# Fitting a helical minibinder to a Pseudomonas DUF1493 protein

This site on a DUF1493 family protein from Pseudomonas mixes acidic side chains, nonpolar patches and exposed backbone, much of it on loops. A binder has to cover such a surface without stranding the polar groups it takes away from water. The starting point is a 66-residue minibinder with three helices. Every structure and binding effect described here comes from computation rather than measurement.

Target sequence: MKLAADLPDNPTLRELVQLLHEEIGLPEHKTVSLKTSINLDLGCNGSDALHLMEVLEEHFGLDLADYDAYRYFQPAGNDPHFKRDAKGRGNKVPLTIGMLYAAINSGQWDTHTLEG

Starting binder: SFEGFSEEELRYFRKKHRKLSILLRMIGDGPESEAIRKEASEVFEELYNIIAEKAPEELEWYLASQ

Structure prediction before any mutation:
């Protein structure tokens, strides 16, 4: 994967992007930035999104008490062939790499602050 | 149906399928070269082989969705 030239060069961001690459499956030549959304641009939803957030919580020690998965992701179990169901359908707020990076730096998810 | 897949196998499949979807969009959006097409081809073949082995009844869906 490739990072946009304006991204900060630090260990935390590199760890985050590596975990995203491993869990989401980013193409080697895809450029990502702080504005790239994991749910909308990269298509991470359902049980995969739940798994990703668990991995991030454990690896970075995040407090996810304010995190609401339905705000960002389709519910788990959207099959056959990944269809949406009526519960949790609708427009989803973009969850960006920048939001994840900010949450990691602060150690907690604060929806109002992260969404700005 | 994907009933014969474990949760881990389904997660792996969805990861690769998502990667393929992104790759195909990259080919259509720019002059990106042989490397992107090669990576897409490799992921396409890997997914084809997984489906052919474990869920052959889904091959028509897979081929039509690409």
């Amino acid at each position: 994967m490739k990072l946009a030239a304006d991204l900060p060069d630090n260990p935390t961001l590199r760890e985050l992007v590596q975990l995203l690459h491993e869990e989401i499956g980013l193409p080697e030549h895809k450029t990502v930035s702080l504005k790239t959304s994991i749910n909308l641009d990269l298509g991470c939803n359902g049980s995969d999104a739940l798994h990703l957030m668990e991995v991030l919580e454990e690896h970075f020690g995040l407090d996810l008490a304010d995190y609401d998965a339905y705000r960002y992701f389709q519910p788990a179990g959207n099959d056959p062939h990944f269809k949406r169901d009526a519960k949790g359908r609708g427009n989803k707020v973009p969850l960006t790499i920048g939001m994840l990076y900010a949450a990691i730096n602060s150690g907690q998810w604060d929806t109002h602050t992260l969404e700005g | 149906s994907f009933e014969g897949f474990s949760e881990e196998e389904l997660r792996y499949f969805r990861k690769k399928h998502r990667k393929l979807s992104i790759l195909l969009r990259m080919i259509g959006d720019g002059p990106e070269s042989e490397a992107i097409r090669k990576e897409a081809s490799e992921v396409f073949e890997e997914l084809y082989n997984i489906i052919a082995e474990k869920a052959p009844e889904e091959l028509e869906w897979y081929l039509a969705s690409q």

Each round mutates the parent sequence, the best binder so far, and is judged against it.

## Round 1: R11→H

Binder R11, on the first helix, lies against target H51. Histidine here is predicted to destabilize the complex severely, and no reliable pose emerges. Being shorter and mostly neutral, it may lack the reach or charge that suits this acidic neighbourhood.

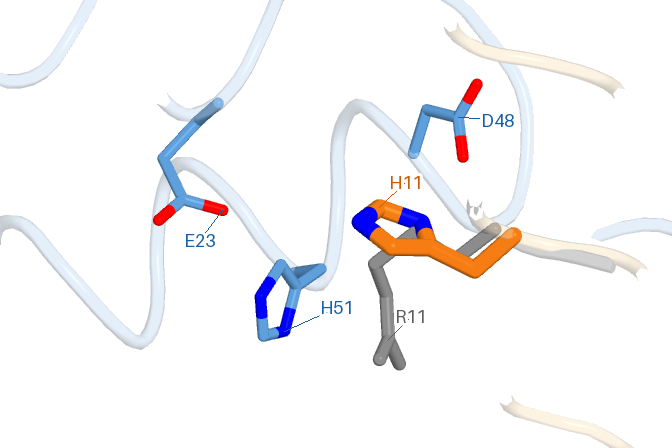
R11→H near target E23, D48 and H51, with the old side chain gray, the new one orange and target residues blue. Only one of the repeated predictions is pictured each time, with dashes for its possible hydrogen bonds; a bond that most other predictions lack is treated as absent in the text.

## Round 2: Y62→W

Binder Y62, on the third helix, has no lasting contact with the target. With tryptophan, the modelled interaction stays about level, and the parent is kept. The larger ring finds no partner either. Binder E58 and W61 lose their contacts with target H81, at no evident cost.

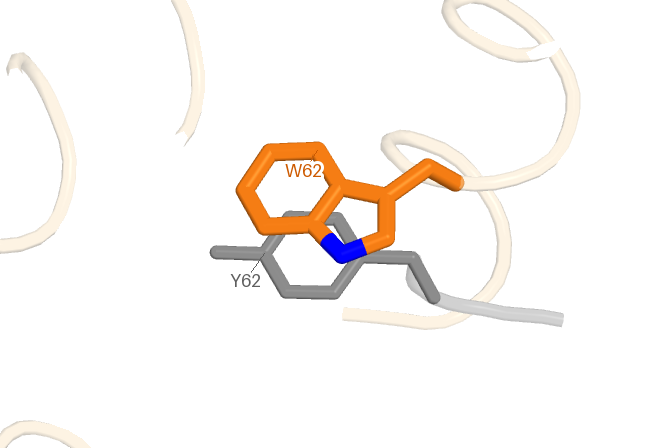
Y62→W, with no target residue close enough to draw.

## Round 3: R11→I/E39→V

Binder R11 meets target H51, while E39, on the second helix, touches target P27 and hydrogen-bonds to the backbone of E28, close to that residue's like charge. The double mutant is far less likely to bind, by the model, and its placement is uncertain. Valine removes the possible repulsion but also the hydrogen bond; its effect cannot be separated from that of losing the arginine.

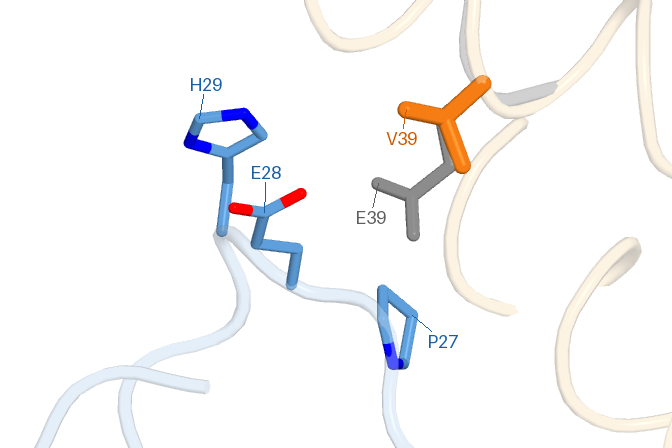
E39→V laid onto the parent's pose, beside target P27, E28 and H29.

## Round 4: L23→M

Binder L23, on the first helix, rests on target P27. Methionine is predicted to impair binding and leaves the pose in doubt. Both side chains are nonpolar, so leucine's branched shape may be what suits the proline ring.

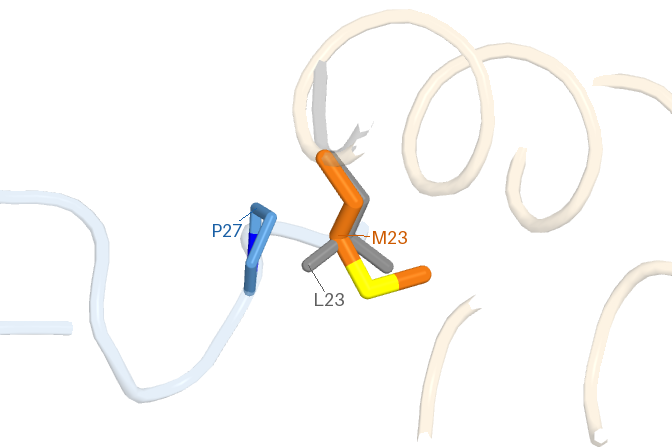
L23→M beside target P27.

## Round 5: K19→L/I22→D

On the first helix, binder K19 runs along target G25, L26 and P27, and I22 touches target P27 and K30. The modelled interaction gets much weaker, with no dependable pose. Aspartate would put a charge against the proline, a plausible penalty, but this round cannot judge either mutation alone.

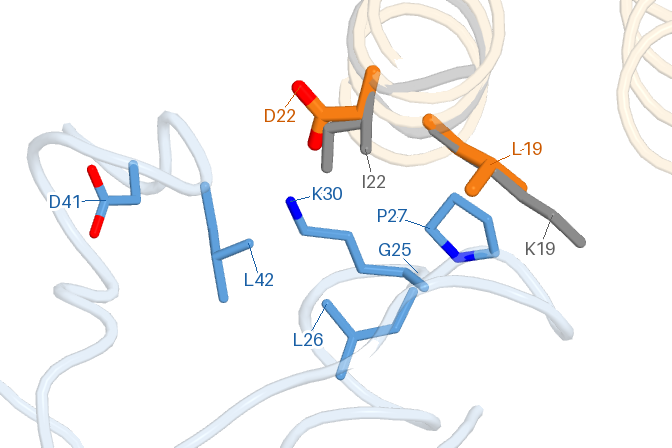
K19→L/I22→D laid onto the parent's pose, with target G25, L26, P27, K30, D41 and L42.

## Round 6: R11→L

Leucine replaces the binder arginine that leans on target H51. This is expected to reduce affinity sharply, and the model cannot place the binder with confidence. Histidine and leucine have each fared poorly alone, which suggests that a long, positive side chain matters here, even though R11 forms no salt bridge.

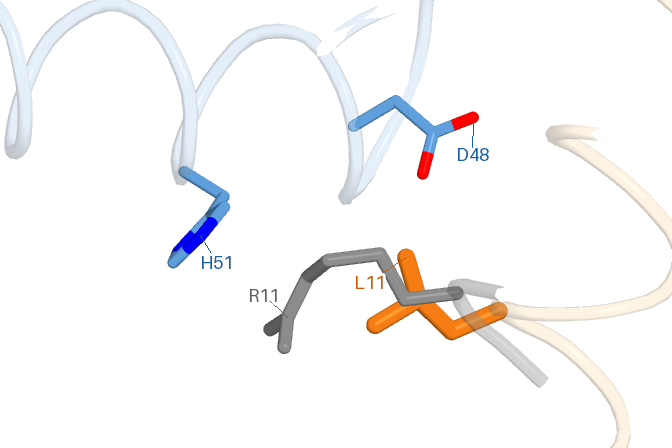
R11→L beside target D48 and H51.

## Round 7: R18→W/A35→G

Binder R18, on the first helix, forms a salt bridge with target D48, touches I24 and hydrogen-bonds to its backbone. Binder A35, on the second helix, touches target H29. The pair is predicted to destabilize the complex greatly, and no trustworthy pose remains. Tryptophan cannot supply the salt bridge and glycine tends to loosen helices, so either could be responsible.

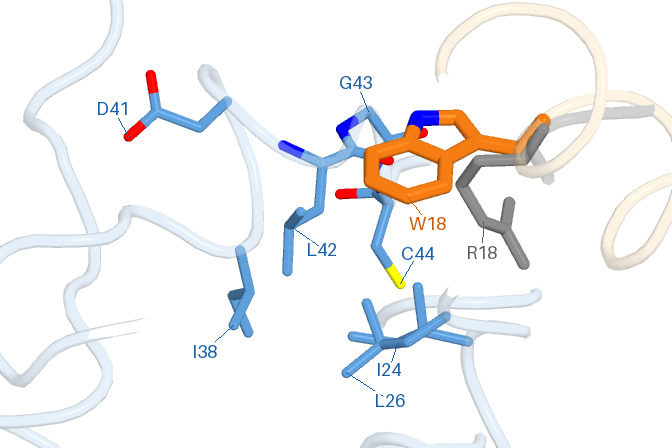
R18→W laid onto the parent's pose, among target I24, L26, I38, D41, L42, G43 and C44.

## Round 8: K19→V

Binder K19 covers the target's G25, L26 and P27, without a salt bridge or hydrogen bond. With valine, the modelled interaction gets much stronger, and this becomes the parent sequence.

Valine touches the same residues. Binder R18 now also packs against target D48, and binder E39 adds hydrogen bonds to the backbone and side chain of target H29, while binder M26 gives up target P27 and H29. A compact nonpolar group probably suits this uncharged stretch better than lysine and lets the neighbouring polar groups settle into place.

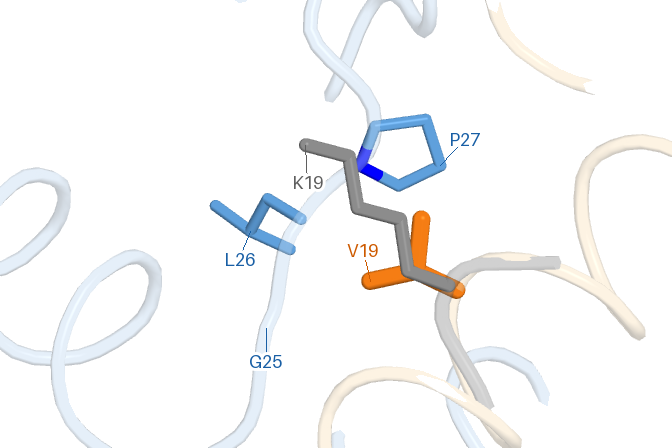
K19→V against target G25, L26 and P27.

## Round 9: F2→H/M26→L

Binder F2, in the N-terminal loop, touches target P80 and H81; M26, on the first helix, touches target K30. Together the mutations are predicted to impair binding heavily. Leucine still reaches K30, but histidine makes no stable contact. Binder L10 and F13 leave target P80, and binder R14 loses a hydrogen bond to the target's N78 backbone. Neither mutation can be singled out.

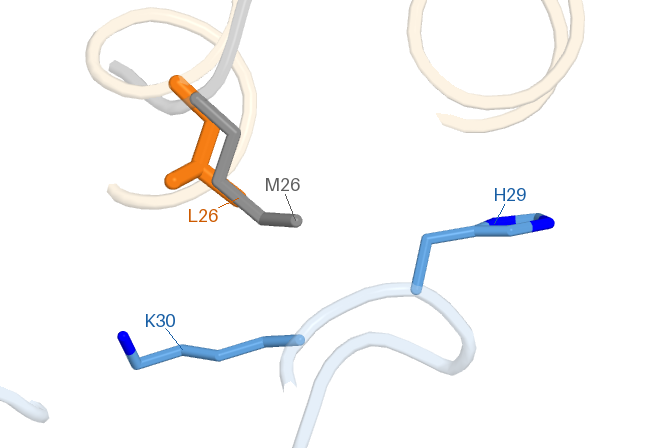
M26→L beside target H29 and K30.

## Round 10: E39→M

In the current parent, binder E39 packs against target P27 and E28 and hydrogen-bonds to the E28 and H29 backbone and the H29 side chain. Methionine makes the design far less likely to bind, by the model, with no settled pose. It offers similar length without the carboxylate, so those hydrogen bonds seem to outweigh any repulsion from target E28.

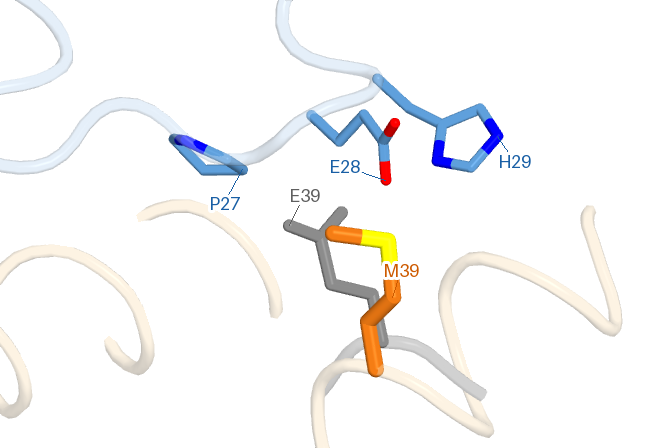
E39→M beside target P27, E28 and H29.

## Round 11: F2→S/I36→V

Binder F2 sits on target P80 and H81, and I36, on the second helix, only grazes target H29. The combination is expected to reduce affinity. Valine keeps that faint touch, whereas serine makes no lasting contact. The binder's L10 and F13 contacts with target P80 and its R14 bond to target N78 disappear again. Removing the aromatic ring may unsettle this edge, though the valine could also contribute.

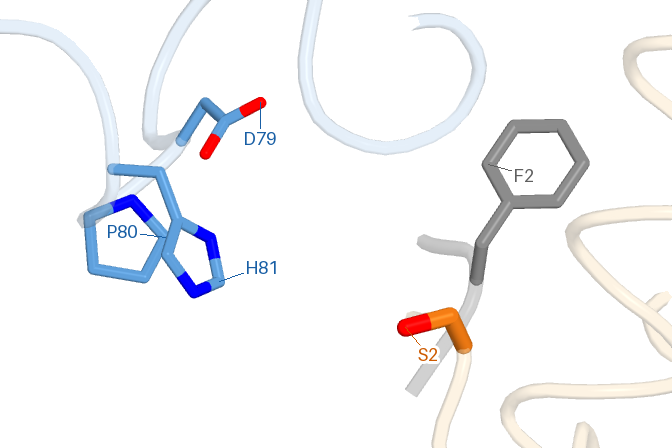
F2→S near target D79, P80 and H81.

## Round 12: V19→F/E58→L

Binder V19 fits against target G25, L26 and P27, and E58, on the third helix, hydrogen-bonds to target H81. The modelled interaction gets far weaker and the pose becomes unreliable. Phenylalanine may be too bulky for valine's place. That is the likelier cause, since round 2 lost the E58 bond without penalty, but it is not tested alone.

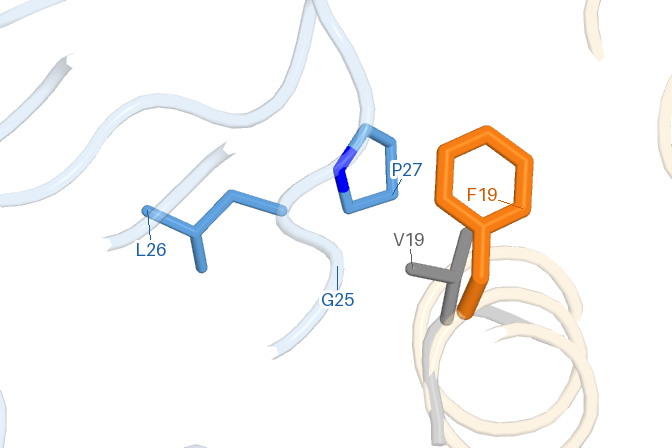
V19→F beside target G25, L26 and P27.

## Round 13: R18→K/E39→L

Binder R18 touches target I24, G43 and D48, linking the I24 backbone to the D48 carboxylate, while binder E39 holds the target loop from P27 to H29. A large destabilization of the complex is predicted, with no credible pose. Lysine keeps the charge but lacks arginine's spread of hydrogen-bond donors. Given round 10, however, losing the glutamate could be explanation enough.

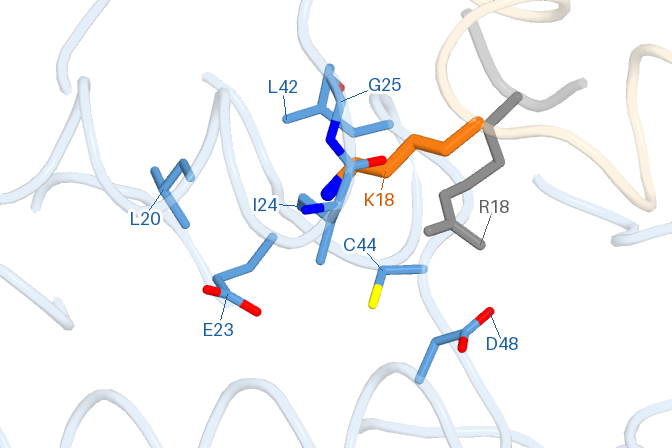
R18→K laid onto the parent's pose, among target L20, E23, I24, G25, L42, C44 and D48.

## Round 14: F2→L/V19→I

Binder F2 contacts target P80 and H81, and binder V19 contacts target G25, L26 and P27. This variant is less likely to bind, by the model. Isoleucine retains valine's partners, but leucine makes no steady contact, and the same links to target P80 and N78 go as in the other F2 variants. Either that shift or isoleucine's extra carbon might account for the decline.

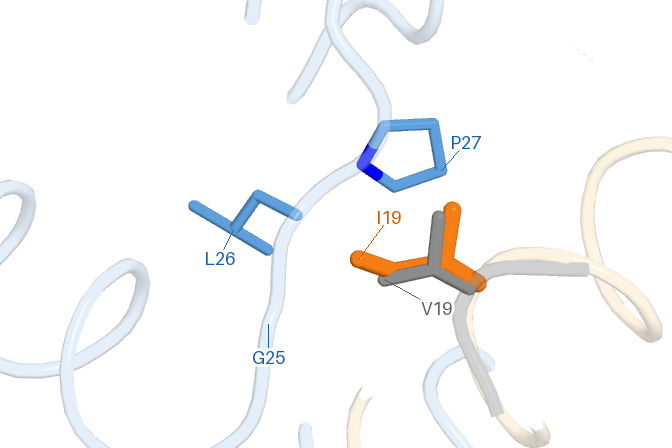
V19→I against target G25, L26 and P27.

## Round 15: I22→T

Binder I22 now lies among target P27, K30 and L42. Threonine is expected to leave affinity essentially unchanged, so the parent stays. It keeps P27 and K30 but no longer reaches L42, suggesting that a smaller branched side chain can suffice. Binder F2 also slips off target P80 and H81, and binder L10 off P80.

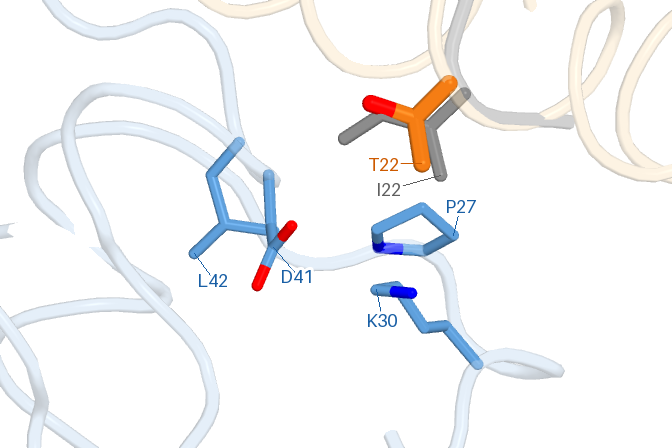
I22→T among target P27, K30, D41 and L42.

## Round 16: R25→E/W61→E

Binder R25, on the first helix, hydrogen-bonds to the backbone of target D41; W61, on the third, lies on target P80 and H81. Predicted binding hardly moves, and neither mutation is carried forward. Neither glutamate engages the target, and binder F2, L10 and F13 lose target P80, while binder E32 gains a salt bridge with target K2. The lost contacts may be minor, or the new bridge may offset them.

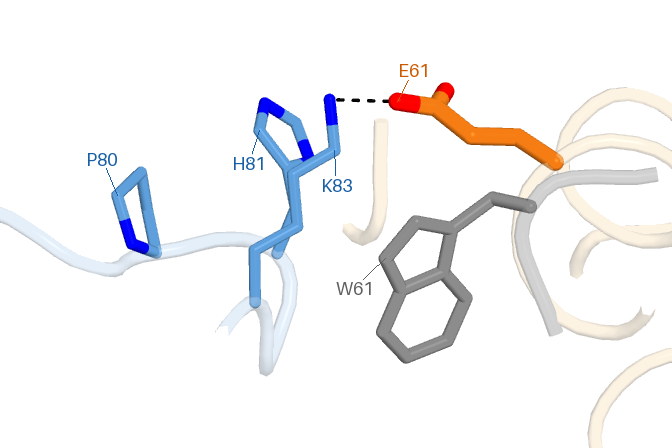
W61→E near target P80, H81 and K83.

## Round 17: H17→Q/E32→A

Neither binder H17, on the first helix, nor E32, in the loop after it, consistently touches the target. The pair is predicted to improve binding and joins V19 in the parent sequence.

The new residues make no steady contact either. Binder R18 gains target L42, while binder F2 leaves target P80 and H81 and binder L10 leaves P80. These contacts do little to explain the gain. A change in the binder's conformation or less negative charge near an acidic target might help, but neither mutation can claim the credit alone.

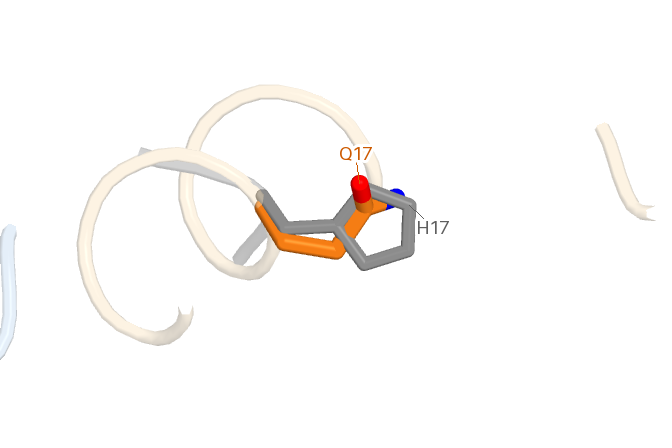
H17→Q, with no target residue near enough to show.

## Round 18: R14→Q

Binder R14, on the first helix, hydrogen-bonds to target S47 and packs against D48 in a salt bridge. Glutamine is expected to reduce affinity drastically, and the parent is retained. The shorter, neutral side chain only brushes S47 and D48, so both arginine's reach and its charge probably matter.

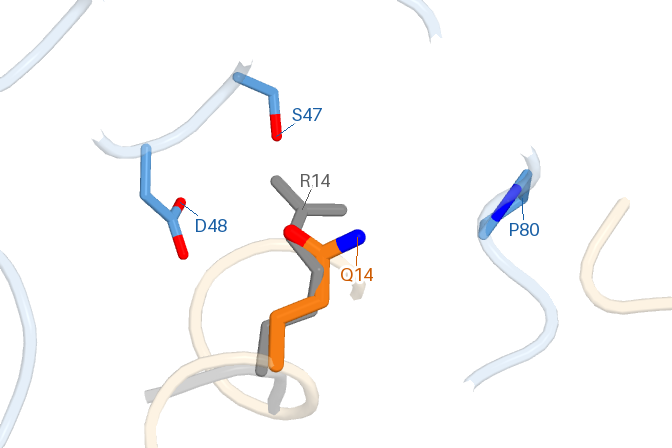
R14→Q near target S47, D48 and P80.

## Round 19: L23→Y

Binder L23 has target P27 as its sole partner. With tyrosine, the modelled interaction gets much weaker. The ring keeps P27, reaches target H29 and hydrogen-bonds to the E28 and H29 backbone. However, binder E39, while gaining some packing on H29, loses P27 and its bond to the E28 backbone, and binder R18 loses target L42. Tyrosine appears to compete with the glutamate for the same loop, so its added contacts displace useful ones.

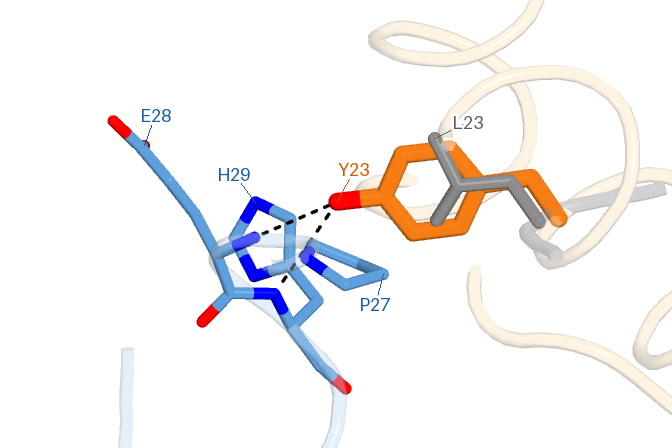
L23→Y beside target P27, E28 and H29.

## The resulting design

The best design overall comes from round 17 and carries H17→Q/K19→V/E32→A. It is far more likely to bind than the starting design, by the model, and its interface is predicted with confidence.

Final binder: SFEGFSEEELRYFRKKQRVLSILLRMIGDGPASEAIRKEASEVFEELYNIIAEKAPEELEWYLASQ

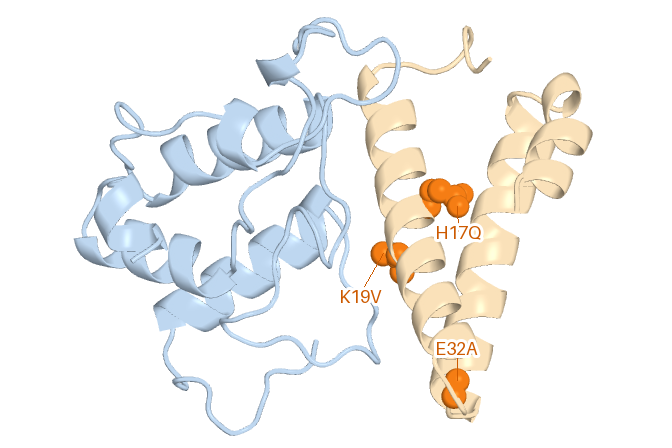
The whole final complex, with the target pale blue, the binder pale orange and side chains that differ from the start as orange spheres.

## What this target wants from a binder

The predictions favor arginines facing the acidic patch around target D48. Binder R14 pairs with D48 and bonds to S47, binder R18 links D48 to the target's I24 backbone, and binder R11 covers target H51. Single mutations support R11 and R14; the case for R18 rests on its contacts and on double mutants. Binder K15 adds a bond to the target's E22 backbone but is untested.

Along target G25 to P27, the model prefers closely fitting nonpolar side chains: valine at binder position 19, leucine at 23, and isoleucine or threonine at 22. Just beyond, it favors glutamate at binder position 39 to bond with the target's E28 and H29, despite the nearby like charge.

Contacts with target P80 and H81 look dispensable, since the final design lacks them. Every variant replacing binder F2 nevertheless fares worse, always alongside another mutation, so that residue warrants caution. Above all, the predictions argue against neutralizing the arginines at binder positions 11, 14 and 18, making position 39 nonpolar, or crowding the target's P27 loop with aromatic rings.